# A nanobody against a CheX-like domain

A glutamate on one helix of the target, a chemotaxis phosphatase CheX-like domain-containing protein from Eubacteriales, placed a negative charge among the largely hydrophobic side chains facing a 122-residue nanobody. All structures and binding effects described here were computed, not measured.

Target sequence: MEMDMVSKAFEQAFVSVSQKLLGLQLQRRKQDNGIFLQQPVRQIMICTSGYLRMEIICDMPESMVLQIVSKMYGGGLPPDEQIPLYIKEYINIVCGHGVSSLNNTLKKVSRLSVPFYQSEIRHEDVMKEQMDVIFDTEIGTMQVELHYSGVE

Starting nanobody: EVQLQASGGGFVQPGGSLRLSCAASGSISSFLRVGWFRQAPGKEREFVSAIFTGGITYSYYADSVKGRFTISRDNSKNTVYLQMNSLRAEDTATYYCAPGKGSGGLDDYGYWGQGTQVTVSS

Co-folded model of the target and the binder:
Amino acid sequence: MEMDMVSKAFEQAFVSVSQKLLGLQLQRRKQDNGIFLQQPVRQIMICTSGYLRMEIICDMPESMVLQIVSKMYGGGLPPDEQIPLYIKEYINIVCGHGVSSLNNTLKKVSRLSVPFYQSEIRHEDVMKEQMDVIFDTEIGTMQVELHYSGVE
Amino acid sequence: EVQLQASGGGFVQPGGSLRLSCAASGSISSFLRVGWFRQAPGKEREFVSAIFTGGITYSYYADSVKGRFTISRDNSKNTVYLQMNSLRAEDTATYYCAPGKGSGGLDDYGYWGQGTQVTVSS
């Protein structure tokens, strides 16, 4: 499995879903060895199982999380305890589209886990390969870490 | 606690249409999403469709119904609808609606009330 195919599927999913769902324009940064994310940074992880075994970790400034959640909520913010539910749903929608695209291309089935937020994140295995996708947006810069351990 | 009640089932010929309603006893915005599930006799319940109700509108569909079913909501009536077109015999089931809370999966949250029967037969 070539990581370029995987990164492109998730890049396209992030770009298209963010535009359609939120009106948010994401531009993939071509190269950057010195990424800096506005602190504090929040993490959301989702895994694939089945044919592809991956961990997908989204690193976002907290200010970006709140703006995405506000857009999903329709303006303003939900109660603080609900913020993780909204950002997890955003990641679920995006990565669902990405996995669906890969399933169609590969003619194999991979499935998503539930998303994990911050302290819910656990790393059970050492993943062999990693590729980072960096997006610049009008509300900040975010990173998507694609960790890949293999195919079925 | 806000309750959901499914209705609108019936008998229809293959290729026909039905619209199901999921009426809430209060605001549907109090849930993150509302989902439709179905269960045929002797089979496991199956996810059909869901709609995000916690803010902006976004819809989810099982592959088996995508393109044939459309989920929608009317906030003024606290009701979610499932428009079912191009019905097939395999769509025969009891249909239930249930609230979801953004766990990432499209699983229901336990009791899903009484359902409404959809029977597709010539």

Residues are numbered sequentially along each chain, without an antibody numbering scheme. The glutamate, target Glu89, was initially contacted by binder Arg33, Phe52 and Tyr60. Each trial made one mutation in the parent sequence, meaning the best design up to that point.

## CDR1 and the helix bearing Glu89

Trial 1 changed binder arginine 33 to asparagine in CDR1, and the modelled interaction became far weaker. Arginine had formed a salt bridge with target Glu89, whereas the variant could not be placed reliably on the target. Asparagine is short and neutral, so it probably lacked both the reach and the charge for this pairing.

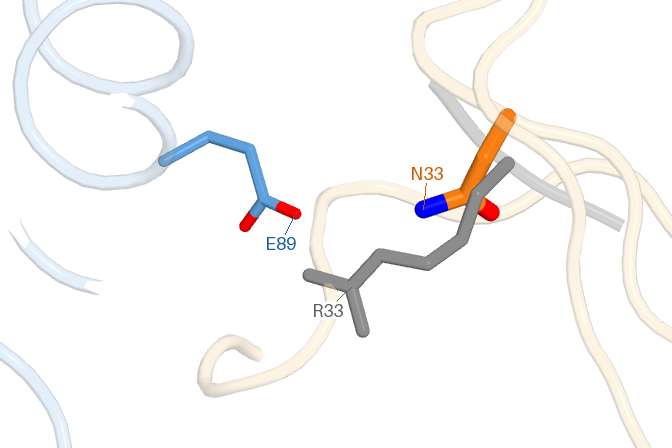
Arginine 33 to asparagine near target Glu89, with the old side chain in gray, the new one in orange and target residues in blue. Only one of the repeated predictions is pictured each time, with dashes for its possible hydrogen bonds; the text counts only contacts that most of the models share.

Trial 2, leucine 32 to histidine in CDR1, underperformed badly in silico. The leucine had rested against target Tyr86, and with histidine no dependable binding position emerged. A rigid, polar ring may be a poor substitute for an aliphatic side chain here.

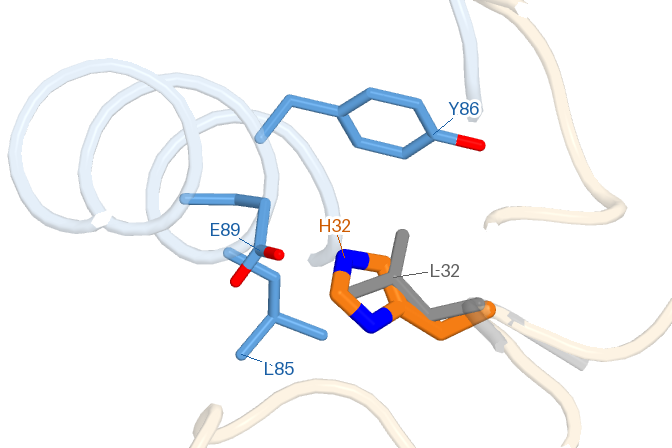
Leucine 32 to histidine, overlaid on the parent pose, with target Leu85, Tyr86 and Glu89.

## CDR2 and the surface around Leu21, Met72 and Tyr86

Trial 3 mutated binder tyrosine 58 to arginine in CDR2, giving what was expected to be a much weaker binder. The tyrosine had lain against target Leu21 and Ile93 and hydrogen bonded to His97. The variant's placement was uncertain, perhaps because a flexible, charged chain covers hydrophobic residues poorly.

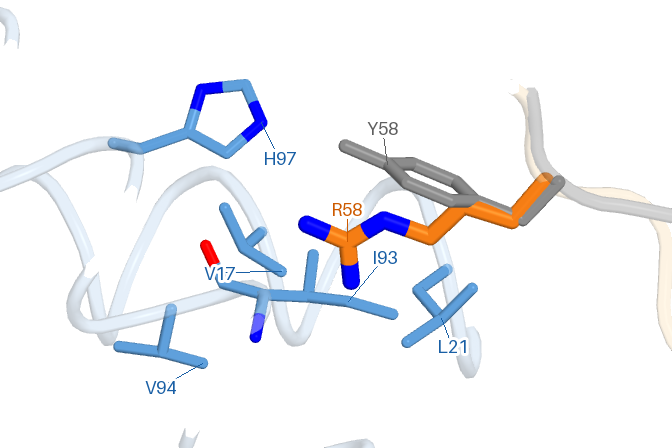
Tyrosine 58 to arginine, overlaid on the parent pose, with target Leu21, Ile93 and His97.

In trial 4, glycine 54 to glutamate in CDR2 sharply weakened the modelled interaction. The glycine backbone had hydrogen bonded to target Tyr86, but the variant gave no trustworthy complex. Glycine allows close approach and unusual backbone angles, and a side chain could have interfered with either.

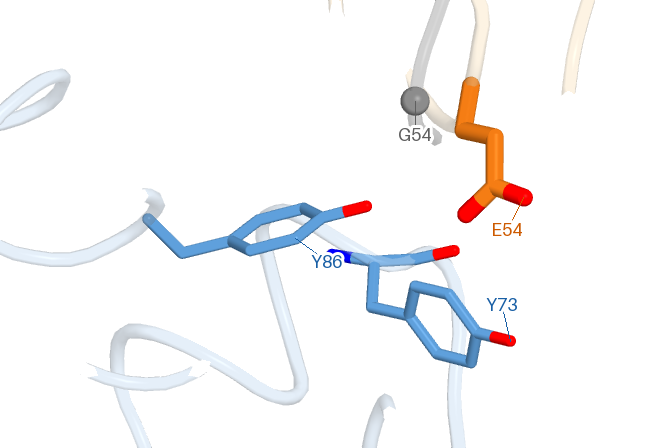
Glycine 54 to glutamate, overlaid on the parent pose, with target Tyr73 and Tyr86.

Trial 5, tyrosine 58 to alanine, fell far below the parent in silico. The ring that had met target Leu21, Ile93 and His97 was gone, and the docking became unreliable. A methyl group presumably left too much of that surface uncovered.

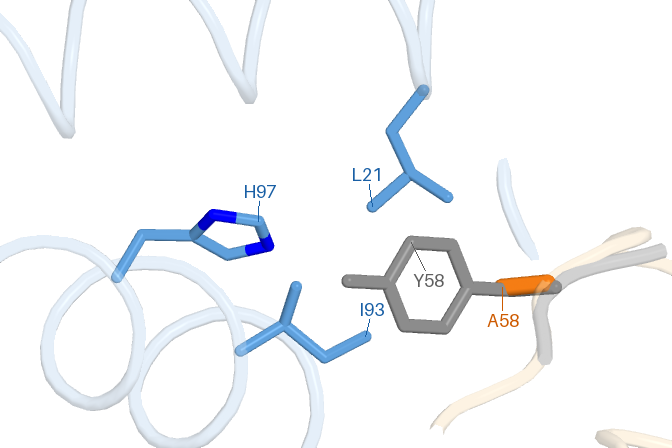
Tyrosine 58 to alanine, overlaid on the parent pose, with target Leu21, Ile93 and His97.

With glycine 55 to tyrosine in CDR2, trial 6 produced a much weaker predicted binder. The glycine had only grazed target Met72 and Tyr73, yet the variant had no well-defined placement. Those slight contacts do not explain the loss, although the loop may depend on glycine for its shape.

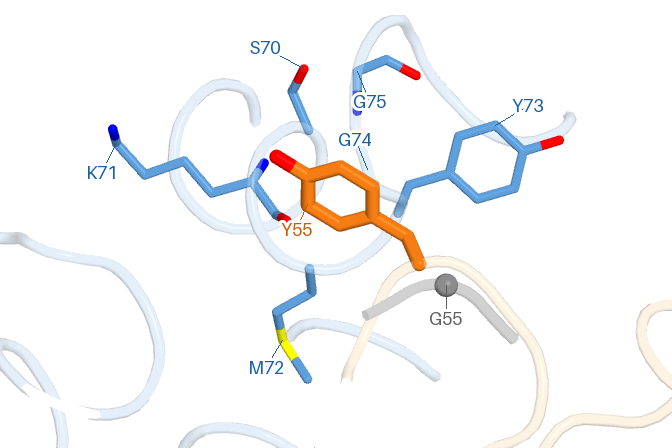
Glycine 55 to tyrosine, overlaid on the parent pose, with target Met72, Tyr73 and Gly74.

Trial 7 changed isoleucine 56 to threonine in CDR2, and the variant underperformed by a wide margin in silico. Isoleucine had nestled against target Leu21 and Met72, with a backbone-to-backbone hydrogen bond to the latter. Threonine left the binding mode unresolved, suggesting that its similar branching could not compensate for a smaller, more polar side chain.

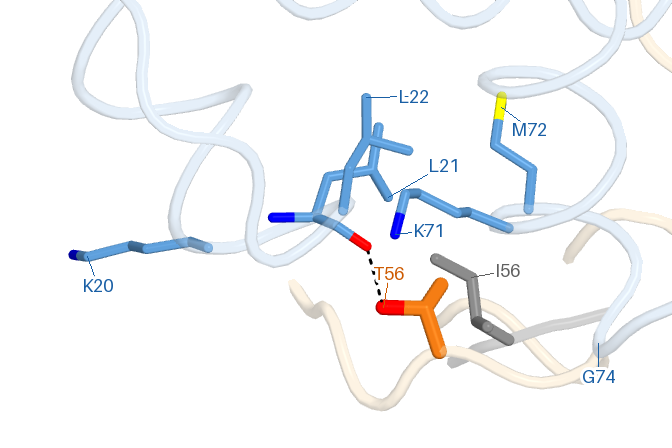
Isoleucine 56 to threonine, with target Leu21, Lys71 and Met72.

Trial 8, glycine 54 to phenylalanine, made the modelled interaction much weaker. The glycine's backbone bond to target Tyr86 gave way to an uncertain complex. Since a neutral ring fared as poorly as glutamate, charge alone seemed an unlikely cause.

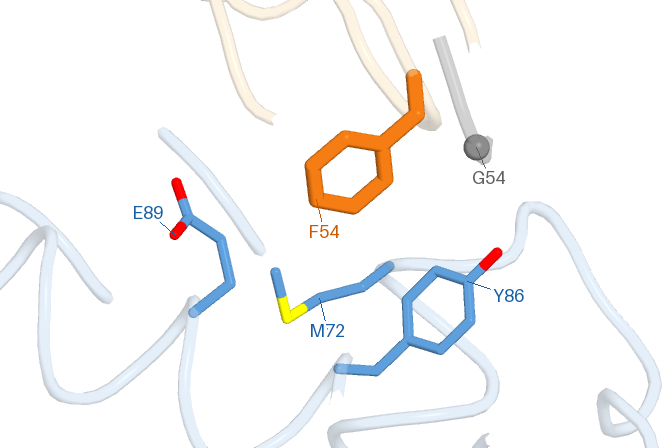
Glycine 54 to phenylalanine, with target Met72, Tyr86 and Glu89.

In trial 9, glycine 55 to threonine was expected to yield a far weaker binder. Where glycine had brushed target Met72 and Tyr73, no credible arrangement was found for threonine. Even a modest side chain thus appeared to crowd or strain the loop.

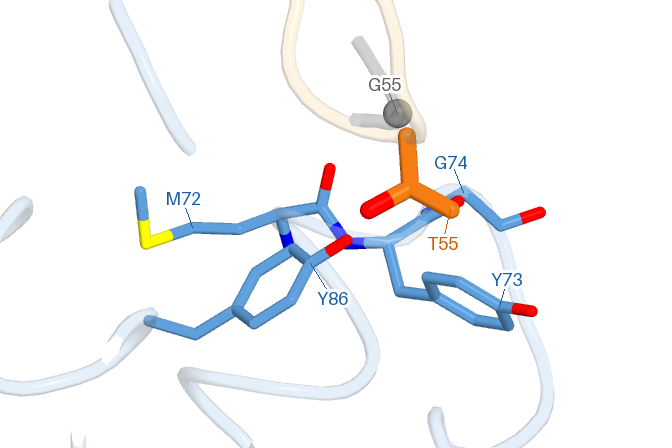
Glycine 55 to threonine, overlaid on the parent pose, with target Met72, Tyr73 and Gly74.

Trial 10 introduced glycine 54 to lysine, which also underperformed heavily in silico. The variant could not be docked with confidence, leaving no evidence of the backbone bond to target Tyr86. Acidic, aromatic and basic replacements had all fared alike, pointing to a need for glycine itself.

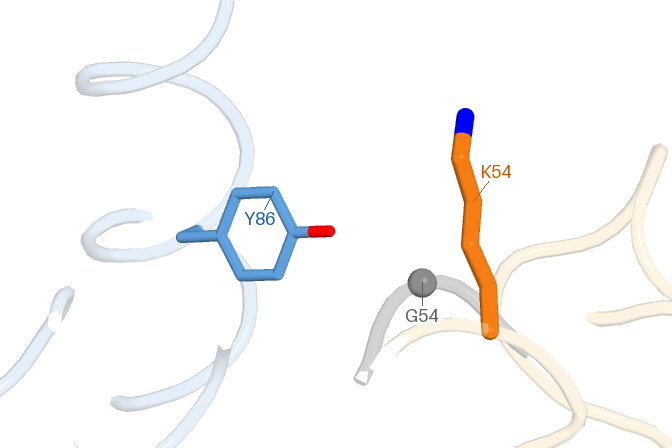
Glycine 54 to lysine, with target Tyr86.

## CDR1 and CDR2 around Glu89

Trial 11 mutated binder leucine 32 to tyrosine, and the modelled interaction weakened greatly. Leucine's contact with target Tyr86 was not replaced by any dependable arrangement. Together with histidine, this suggested that flat rings with polar groups fit the position poorly.

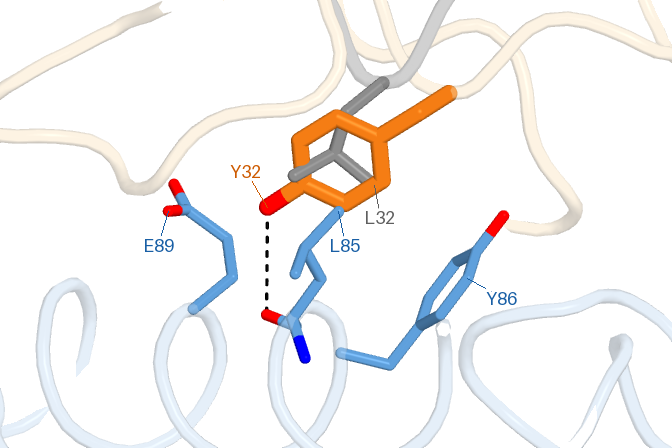
Leucine 32 to tyrosine, with target Leu85, Tyr86 and Glu89.

In trial 12, arginine 33 to lysine plainly outperformed the parent in silico and was carried forward. Lysine kept the salt bridge with target Glu89 and also packed against that residue. Binder Phe52 gained contact with target Leu21 and Ile93 while leaving Tyr86, and binder Tyr58 lost its hydrogen bond to His97. Unlike asparagine, lysine retained length and positive charge, and its slimmer tip may have let the surfaces settle together more closely.

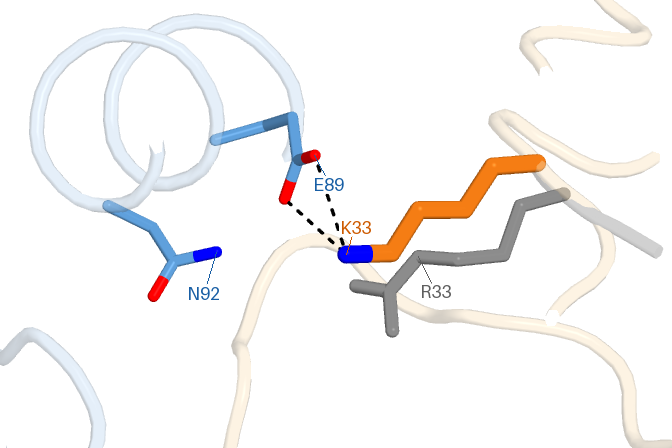
Arginine 33 to lysine, with target Glu89 and Asn92.

Trial 13 changed phenylalanine 52 to leucine in CDR2, which strengthened the modelled interaction and gave a new parent sequence carrying Lys33 and Leu52. Phenylalanine had touched target Leu21, Met72, Glu89 and Ile93, whereas leucine kept only Glu89 and Ile93. Binder Tyr58 meanwhile gained contact with target Lys20. The smaller hydrophobic residue may have eased crowding, so that fit mattered more than the breadth of its own contacts.

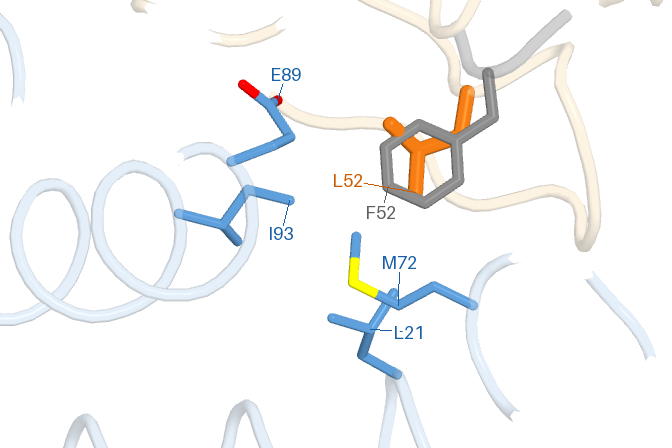
Phenylalanine 52 to leucine, with target Leu21, Met72, Glu89 and Ile93.

## CDR3 and the CDR2 contacts

Trial 14, glycine 104 to valine in CDR3, left the modelled interaction essentially unchanged, and the parent was retained. The glycine backbone, hydrogen bonded to target Asn92 in the starting design, by now only skimmed it. Valine instead met Val114 in a target loop, a hydrophobic contact that brought no evident net benefit.

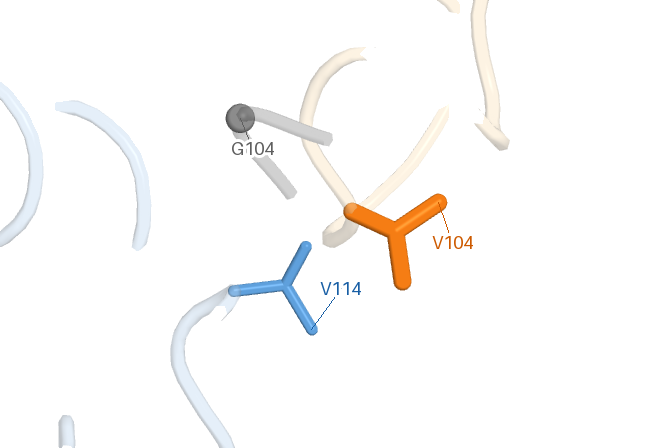
Glycine 104 to valine, with the parent overlaid on the new pose, beside target Val114.

Trial 15 made the mutation tyrosine 58 to isoleucine, and the result was expected to be a much weaker binder. Isoleucine preserved the contacts with target Leu21 and Ile93 but not Lys20, and a hydrogen bond from binder framework Asp63 to target Ser100 also disappeared. Considered with arginine and alanine, this implied that the site favored a broad aromatic ring over hydrophobicity alone.

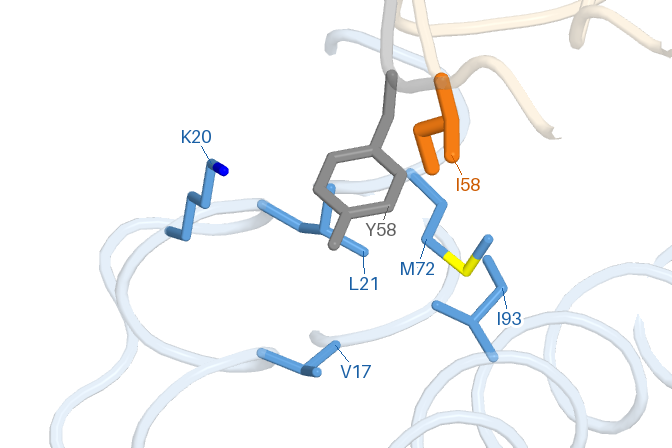
Tyrosine 58 to isoleucine, with target Lys20, Leu21 and Ile93.

In trial 16, glycine 102 to alanine in CDR3 markedly underperformed in silico. Glycine had formed a backbone-to-backbone hydrogen bond with target Glu89, while alanine made only marginal contact with Leu85. Binder Ser103 gained hydrogen bonds to Glu89, including its backbone, but the Tyr58 contact with target Lys20 and the Asp63 bond to target Ser100 were lost. The added methyl probably displaced the loop and shifted the wider interface.

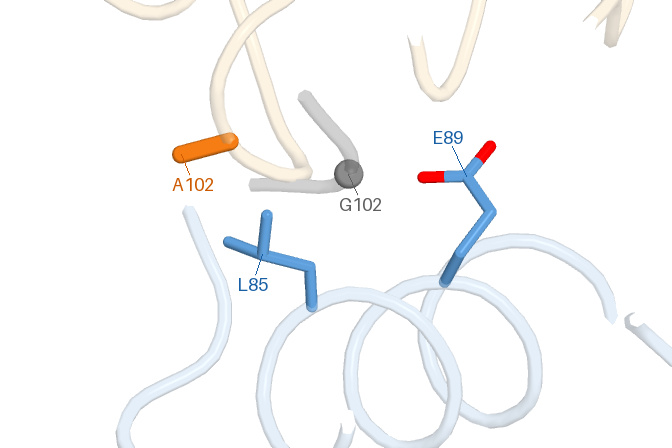
Glycine 102 to alanine, with target Leu85 and Glu89.

Trial 17, glycine 54 to isoleucine, gave a far weaker modelled interaction. Isoleucine leaned against target Tyr73 and Tyr86, but the backbone hydrogen bond to Tyr86 vanished, and binder Leu32 lost contact with target Leu85. The new packing apparently could not replace the close approach that glycine allowed.

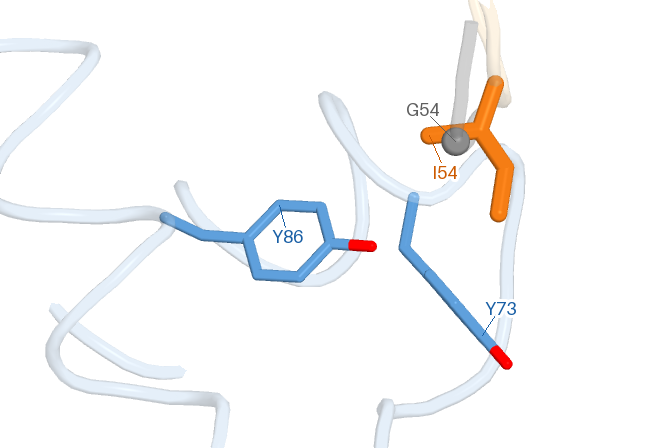
Glycine 54 to isoleucine, with target Tyr73 and Tyr86.

## What the target wants from a binder

The best design came from trial 13 and combined arginine 33 to lysine with phenylalanine 52 to leucine. It had a confidently predicted interface and far outperformed the starting nanobody in silico.

Final nanobody: EVQLQASGGGFVQPGGSLRLSCAASGSISSFLKVGWFRQAPGKEREFVSAILTGGITYSYYADSVKGRFTISRDNSKNTVYLQMNSLRAEDTATYYCAPGKGSGGLDDYGYWGQGTQVTVSS

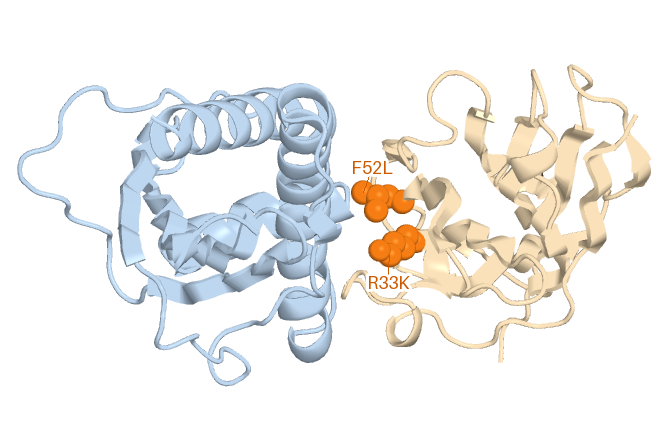
The final complex, with the target in pale blue, the binder in pale orange and the mutated side chains as orange spheres.

The predictions favored an interface organized around target Glu89. At binder position 33 they called for a long, positive side chain, with lysine preferred to arginine, supported by hydrogen bonds to Glu89 from framework Tyr60 and the Gly102 backbone. Tyr60 and Asp63, which bonded to target Ser100, were never varied, so their importance remained untested.

The surrounding surface favored closely fitted hydrophobic groups: binder Leu32 against target Leu85, Tyr86 and Glu89, Leu52 against Glu89 and Ile93, and Ile56 against Leu21 and Met72. The aromatic ring of binder Tyr58 was preferred for spanning target Lys20, Leu21 and Ile93.

The predictions argued against polar rings at binder position 32, short polar residues at 33 or 56, and non-aromatic replacements at 58. Although position 104 tolerated valine, they favored keeping glycine at 54, 55 and 102, where every side chain tried made the modelled interaction much weaker.